Shaping a nanobody to a DUF1795 domain protein

A tyrosine, set on a strand just after a leucine and a phenylalanine, is the landmark of the site considered here. It belongs to the target, a DUF1795 domain-containing protein from a Planctomycetaceae bacterium, and the binder is a 117-residue nanobody. Structures and outcomes alike are computed, so each verdict comes from a prediction rather than an experiment.

The target sequence is: MVATRSRKSVTRRTGAVVVSLVVLAAGCDSRPSAPALRDSAVYTNEDAGLKFLVPTGWTCSASAVLPSQIEREIVLAQWRMRTPVQGASVEILCFDKEQRFDLHRYHSGPSHGSKQWNSQTDPAEITINGNSATRLTYVAEISGTEMRKHVVCFRRGLRVFSFIGLFYDNDEKAEQQLQRALDSIQWQG

The starting nanobody is: QVQLVESGGGLVQAGGSLRLSCAASGIIVSSNVMAWYRQDPGKQRALVARINPHGKIKYDDSVKGRFTISRDNAKNTVHLQMNSLKPEDTAVYYCNAHLIFQGVDYWGQGTQVTVSS

In silico complex, binder last:
Amino acid sequence: MVATRSRKSVTRRTGAVVVSLVVLAAGCDSRPSAPALRDSAVYTNEDAGLKFLVPTGWTCSASAVLPSQIEREIVLAQWRMRTPVQGASVEILCFDKEQRFDLHRYHSGPSHGSKQWNSQTDPAEITINGNSATRLTYVAEISGTEMRKHVVCFRRGLRVFSFIGLFYDNDEKAEQQLQRALDSIQWQG
Amino acid sequence: QVQLVESGGGLVQAGGSLRLSCAASGIIVSSNVMAWYRQDPGKQRALVARINPHGKIKYDDSVKGRFTISRDNAKNTVHLQMNSLKPEDTAVYYCNAHLIFQGVDYWGQGTQVTVSS
């Protein structure tokens, strides 16, 4: 008769295991939801509380630890898709800002061999997975090549995190993959 | 990492021809903007010819019809065919790769072209 009581106690510990599974599932490391990217790698930056899905076939070309203090912008991470004809990149910049920091002035300035990026649309306020963001879209001709730059900026405390996607103007597949990755961005806290 | 190695420079008489070659490693020439620049003493480097990944080519006006940029994808090499050379073509010629998605440039060490009158 003792064995039956021990098994009931084990069954109650199975309930505690269910509680442990709920705590683990509720608490951390869940994969961002994006059906079109379910086989994609997960970028995680625990110091920033940031996750997003990296499209399949993109190669990491830079990665950094988030420092406690930032004097200038830093590149937290960068990826590139290599093809003979099609190409794209995404990078994450982080920098401290003043309240009146002008995102458009910052992101329309010189980068990637262009002196200026021209707005495609007005800045848009959007929501990604419950977090407010600003979307900025640009075009430029870089060394004879028509390019698009899509930027999604999050203001997190005293910091700005800018997700910058760069692709050829006519590359609809790169644009789609970039947009799906940006839509997967999640913040903890 | 990325290396660009120029060759084919030298001394040639006016009216002659040279073929410059740029062997690339660490990048794919067909996937990047490739160019030839020249530099005169005390001046900035100036574009001579450029080819982008889609095959669009730009020439400086002073070399149009005389110079031809091309690439050999199988050998990962970019060429500058220089015909009807003039003494004013005398300069150091540099191979350049512009990696749009990283926002960086790579340069070769340069090759001297000297055209005697």

Residues are numbered sequentially along each chain, not by an antibody scheme. Each design is compared with the parent sequence, meaning the best one so far.

The first design makes the edit I100N in CDR3. The starting nanobody has no reliable placement on the target, so Ile100 has no partners to name. Predicted binding is weaker. The variant cannot be placed reliably either, which leaves the cost of this polar side chain unexplained, and Ile100 stays.

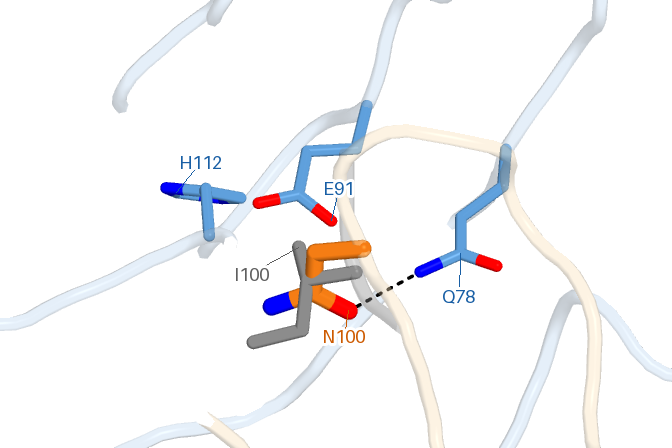
I100N near the target's Gln78, Glu91 and His112, with the old binder laid onto the new pose, the old side chain in gray, the new one in orange and target residues in blue. These views use one predicted model apiece and draw its polar contacts as dashes; only those that persist from model to model count as bonds in the text.

The next edit, D105N, removes a negative charge from CDR3, again at a residue with no assignable contacts. Predicted affinity rises. Asn105 makes no consistent contact with the target, so any benefit is probably indirect, perhaps through loop shape or overall charge. This design becomes the parent sequence, and it can be placed on the target.

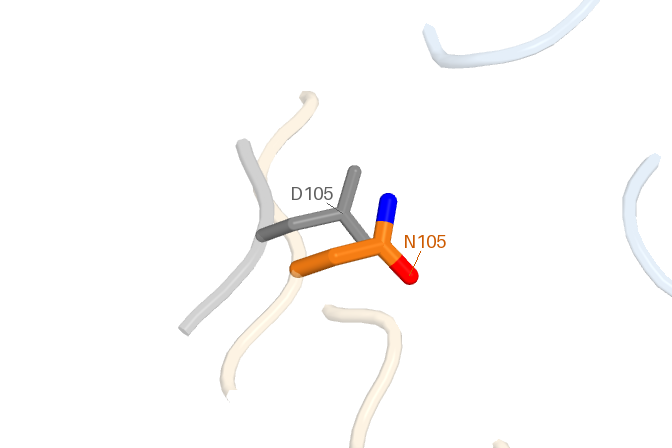
Close-up of D105N, with no target residue near enough to be drawn.

In that complex, the binder's Ile100 rests against the target's Ile142, Thr145 and Met147. I100V shortens it by one carbon. Predicted affinity falls sharply, and the complex no longer has a dependable arrangement. Since both valine and asparagine do worse, this largely nonpolar patch seems to need the full reach and hydrophobic bulk of isoleucine.

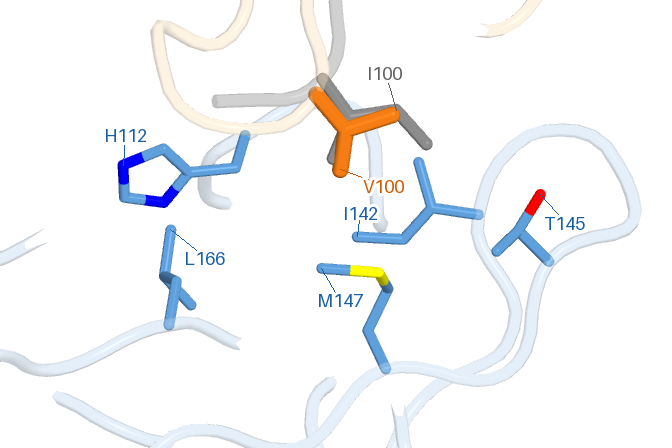
I100V with the target's His112, Ile142, Thr145, Met147 and Leu166.

G103R puts a long, positive side chain in CDR3 where glycine only grazes the target's His112. The result is weaker predicted binding. With the variant's placement uncertain, no contact explains the loss, though a positive charge may be unwelcome here. The edit is dropped.

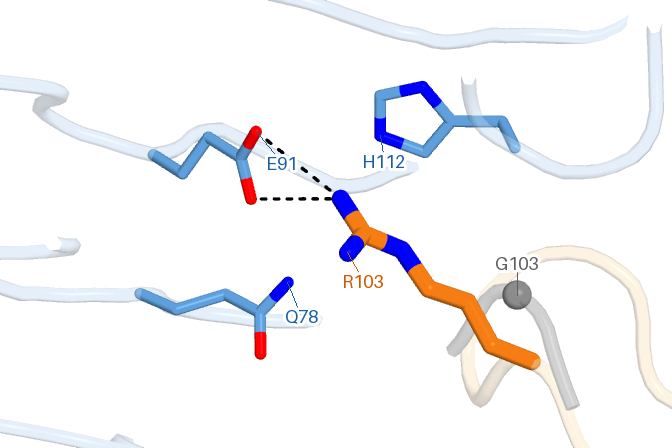
G103R near the target's Gln78, Glu91 and His112.

His98, also in CDR3, lies against the target's Ser143 and hydrogen bonds to it. With H98N, predicted affinity is much lower, and no trustworthy pose remains. Asparagine can form hydrogen bonds too, but it is shorter and has no ring, so it probably cannot both reach and cover the serine.

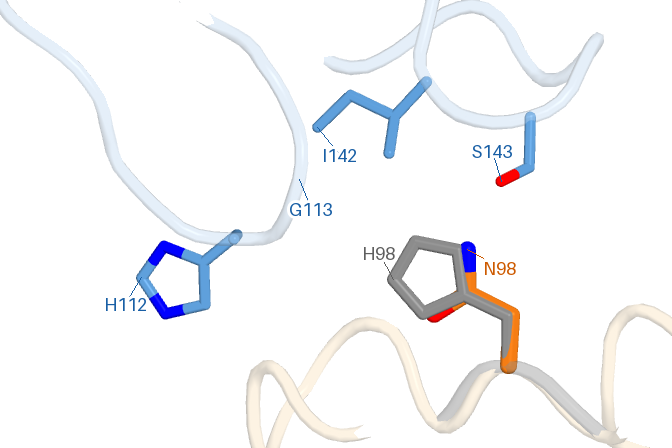
H98N laid onto the parent's pose, with the target's His112, Gly113, Ile142 and Ser143.

The edit F101L changes a CDR3 residue that nestles among the target's Gly87, Ala88, Ser89, Met147, Leu166, Phe167 and Tyr168. Predicted binding is essentially unchanged. Leucine still meets Gly87, Ala88, Leu166 and Tyr168 and forms a backbone hydrogen bond to Ser89, but it loses Met147 and Phe167. A smaller hydrophobic side chain can apparently serve in this pocket, with the new bond perhaps offsetting the lost packing. The parent sequence keeps Phe101.

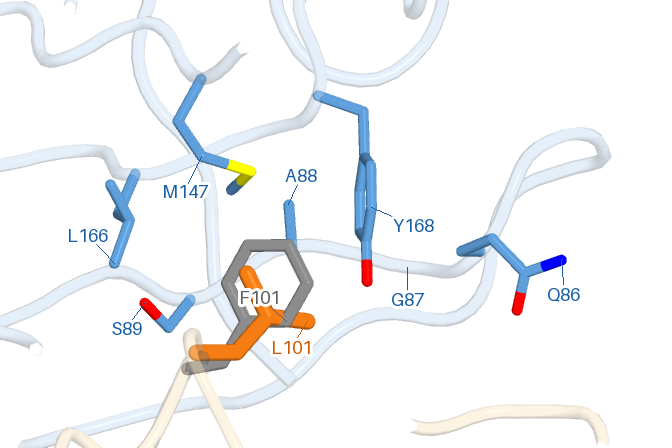
F101L among the target's Gly87, Ala88, Ser89, Met147, Leu166 and Tyr168.

In CDR2, N52Y replaces an asparagine that hydrogen bonds to the target's Thr145. Predicted binding is far weaker, and the nanobody has no well-defined position. Tyrosine is likely too large for the space, and its hydroxyl would sit too far out to reproduce the amide's bond.

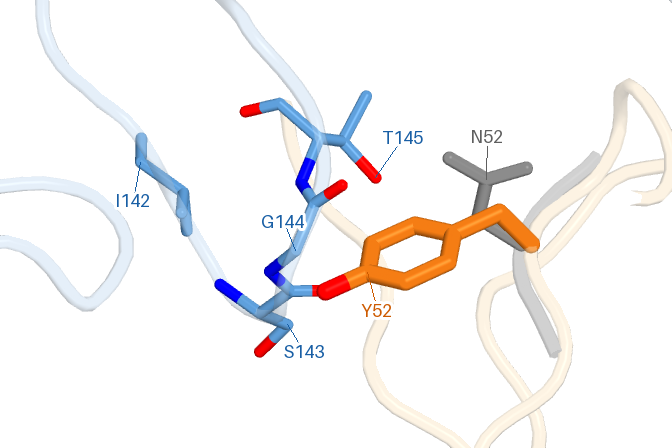
N52Y laid onto the parent's pose, with the target's Ile142, Ser143, Gly144 and Thr145.

Nearby in CDR2, Arg50 leans on the target's Ser143 and hydrogen bonds to its backbone. The design carrying R50H has lower predicted affinity. Its pose is unresolved, but a plausible reason is that histidine cannot stretch to the backbone that arginine reaches.

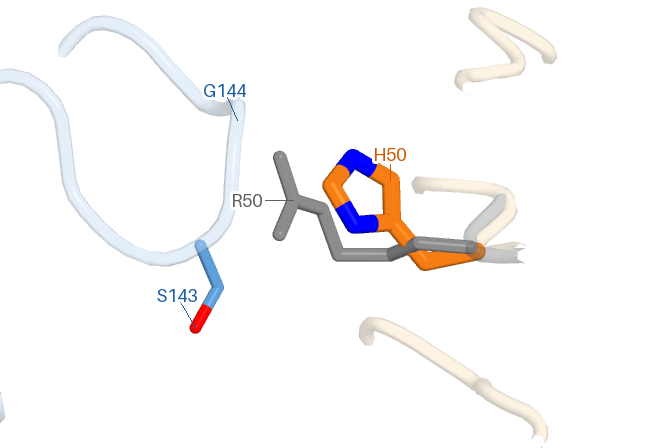
R50H laid onto the parent's pose, beside the target's Ser143 and Gly144.

R50N offers a neutral amide in place of the same arginine and its bond to the target's Ser143. Predicted affinity falls here too, again without a reliable pose. Both replacements can donate hydrogen bonds, which suggests that arginine's length, and possibly its charge, is what counts. Arg50 is retained.

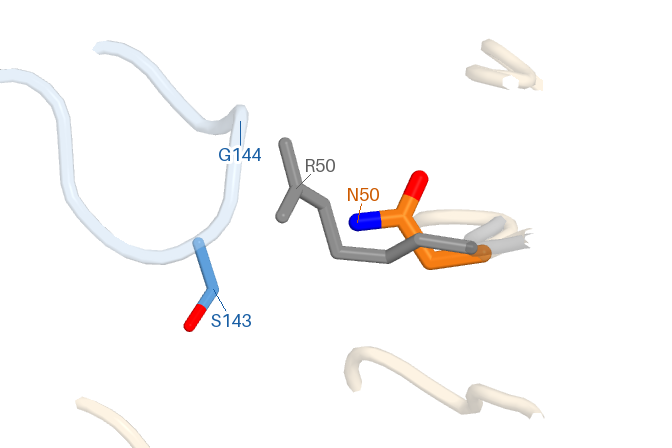
R50N laid onto the parent's pose, beside the target's Ser143 and Gly144.

The next design combines Q102E and G103E in CDR3. In the parent sequence, Gln102 lies along the target's Arg80 and Gly103 just brushes its His112. Predicted binding is stronger. The nanobody shifts, Glu102 forms salt bridges with Arg80 and Arg82, and Glu103 settles against His112, hydrogen bonding to its side chain and backbone. Acidic residues plausibly complement this basic stretch of the target, although neither edit can be credited alone. Both are carried forward.

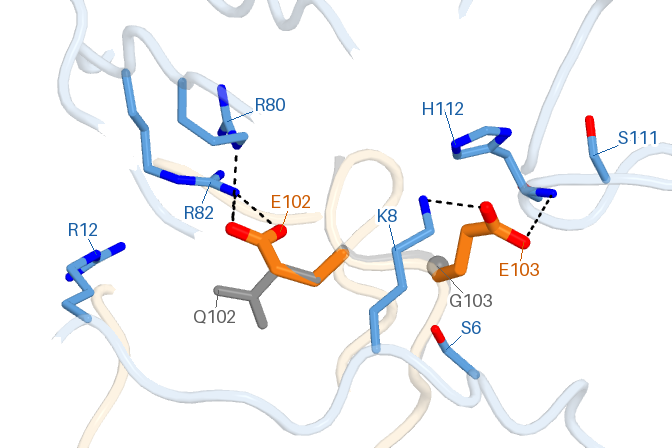
Q102E and G103E, with the old binder laid onto the new pose, near the target's Lys8, Arg12, Arg80, Arg82 and His112.

F101Y adds a hydroxyl to the ring that now touches the target's Arg80, Gly87, Ala88, Met147 and Leu166 through Tyr168. Predicted affinity falls steeply. Tyrosine keeps those neighbors, adds Ser89 and hydrogen bonds to the backbone of Gly87, but the pose moves. The binder's Pro53 gains the target's Tyr168, while Ile100 loses Thr145 and Glu102 loses its salt bridge to Arg82. A pocket that accepts leucine or phenylalanine seems to fit a polar tip only by displacing the binder, so a new hydrogen bond need not mean a gain.

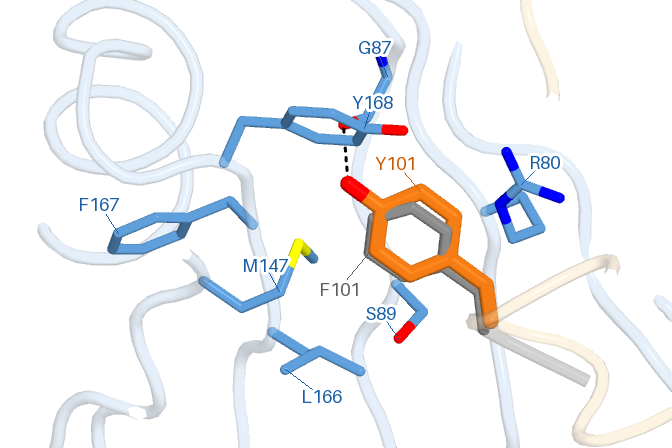
F101Y with the target's Arg80, Gly87, Ser89, Met147, Leu166, Phe167 and Tyr168.

In CDR1, Asn32 hydrogen bonds to the target's Arg82, and N32W exchanges it for tryptophan. The predicted binding is much weaker, with no credible pose. The indole cannot accept that bond as the amide oxygen does, and its bulk probably crowds the arginine.

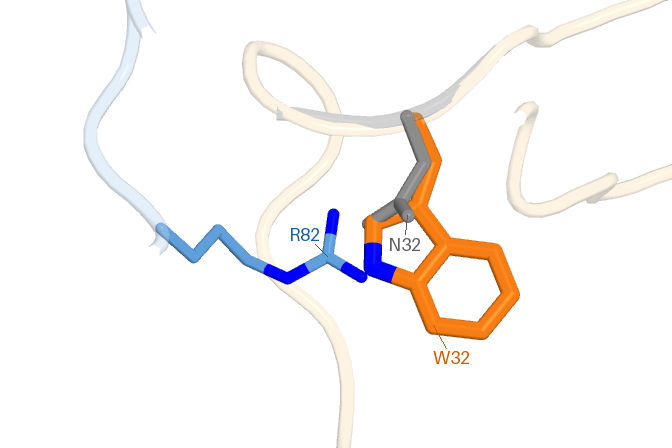
N32W laid onto the parent's pose, beside the target's Arg82.

S30V alters a CDR1 serine that makes only glancing contact with the target's Pro84. Predicted affinity is higher. Valine sits against the proline, a reasonable match of nonpolar surfaces. The binder also gains a backbone hydrogen bond from Ser31 and a contact from Pro53, both with the target's Tyr168, so part of the benefit may come from these neighbors. Val30 joins the parent sequence.

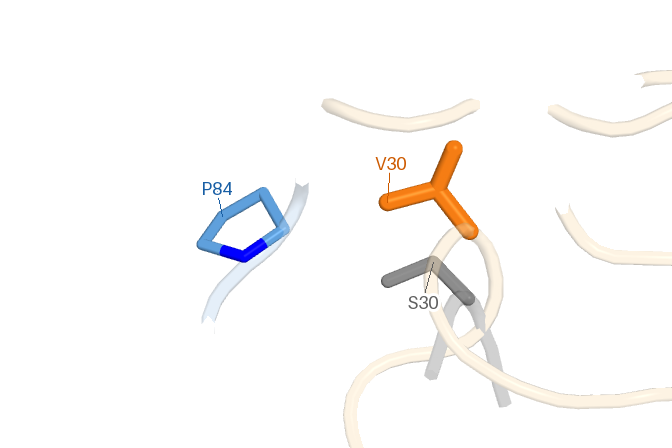
S30V beside the target's Pro84.

E103R reverses the charge of the glutamate that touches and hydrogen bonds to the target's His112. This design has weaker predicted binding. Arginine still touches the histidine but makes neither hydrogen bond. Elsewhere, the binder's Ser31 loses its bond to the target's Pro84 backbone, and Phe101 picks up Arg80. Arginine has now trailed both glycine and glutamate, suggesting that this position disfavors positive charge, and Glu103 stays.

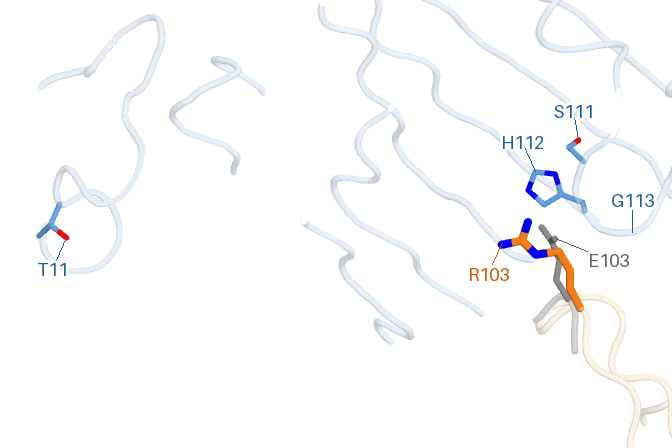
E103R with the target's Thr11, Ser111, His112 and Gly113.

Glu102 currently lies against the target's Arg80 and forms a salt bridge with Arg82. E102D keeps the charge on a shorter side chain. Predicted affinity is lower. Aspartate pairs with Arg80 instead, while the binder's Asn32 loses its bond to Arg82 and Ile100 loses Thr145. Reach appears to matter as well as charge, so the glutamate is kept.

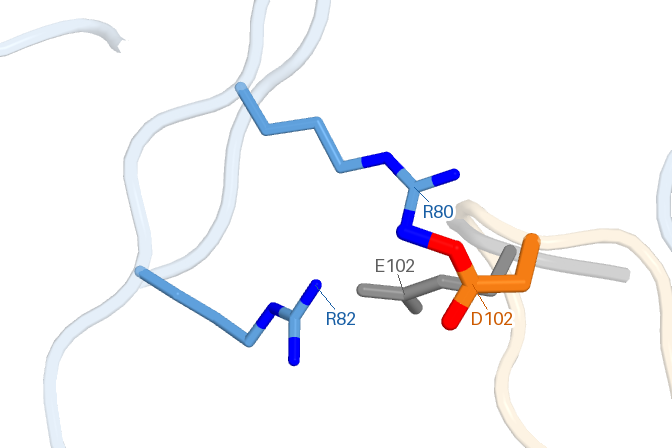
E102D with the target's Arg80 and Arg82.

H54F changes a CDR2 histidine that rests on the target's Tyr168. Predicted affinity rises. Phenylalanine keeps that contact and also reaches Thr145, and its nonpolar ring probably suits the tyrosine and the threonine methyl better. The gain comes even though the binder's Val30 loses the target's Pro84, and Ser31 and Pro53 lose their links to Tyr168. The edit passes into the parent sequence.

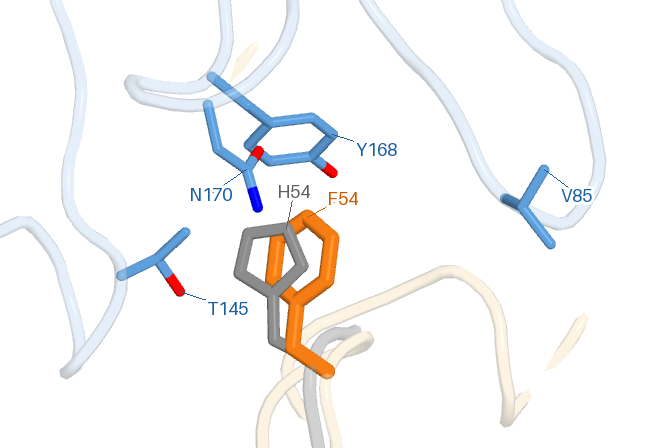
H54F with the target's Val85, Thr145, Tyr168 and Asn170.

Another design pairs F101I with E102G. Beforehand, Phe101 contacts the target's Arg82, Gly87, Ala88, Met147 and Leu166 through Tyr168 and makes a backbone hydrogen bond to Arg80, which Glu102 also touches. Predicted binding is far weaker. In a shifted pose, isoleucine meets only Arg80, Gly87, Ala88 and Leu166, and glycine hardly reaches Arg80. The binder's Ser31 and Asn32 lose their bonds to Arg82, and Ser31 its packing against Pro84, despite new contacts from His98 to Ser143 and Glu103 to Gly113. Poorer pocket filling, the missing acid and a more flexible loop could all contribute, and the two edits cannot be separated.

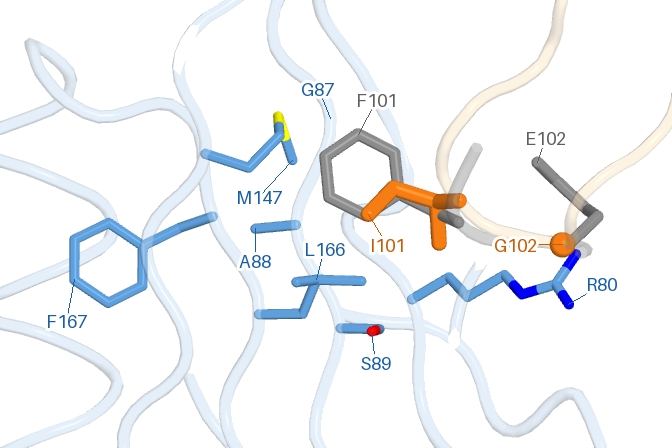
F101I and E102G with the target's Arg80, Gly87, Ala88, Ser89, Met147, Leu166 and Phe167.

The best design overall carries S30V, H54F, Q102E, G103E and D105N. Its predicted binding is far stronger than that of the starting nanobody, and its interface is modelled with confidence.

The final sequence is: QVQLVESGGGLVQAGGSLRLSCAASGIIVVSNVMAWYRQDPGKQRALVARINPFGKIKYDDSVKGRFTISRDNAKNTVHLQMNSLKPEDTAVYYCNAHLIFEEVNYWGQGTQVTVSS

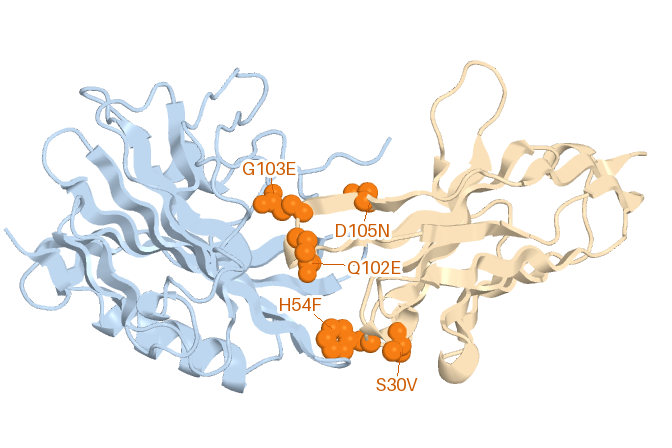
The whole final complex, with the target in pale blue, the binder in pale orange and the side chains that differ from the start as orange spheres.

The predictions favor a hydrophobic center in CDR3. Ile100 covers the target's Ile142, Thr145 and Met147, while Phe101 fills the pocket lined by Gly87, Ala88, Met147 and Leu166 through Tyr168, where leucine did about as well in an earlier parent. Phe54 in CDR2 extends the nonpolar contact over Thr145 and Tyr168. Valine at binder position 30 and asparagine at 105 are also favored, though neither has a steady contact in the final complex.

Around that center, the models prefer polar side chains of particular lengths. The binder's Arg50, Asn52 and His98 hydrogen bond to the target's loop and strand at Ser143 through Thr145, and Ser31 and Asn32 hold its Arg82. Glutamate suits position 102, beside the target's Arg80, although its salt bridges vary between models. It also suits 103, where it bonds to the target's His112 and pairs with Arg5 despite lying near the like-charged Glu91. The binder's Lys56 pairs with the target's Glu141 and Glu146, but its contribution is untested.

The predictions argue against shorter side chains at binder positions 50, 98, 100 and 102, large aromatics at 32 and 52, a hydroxyl on the ring at 101, and arginine at 103.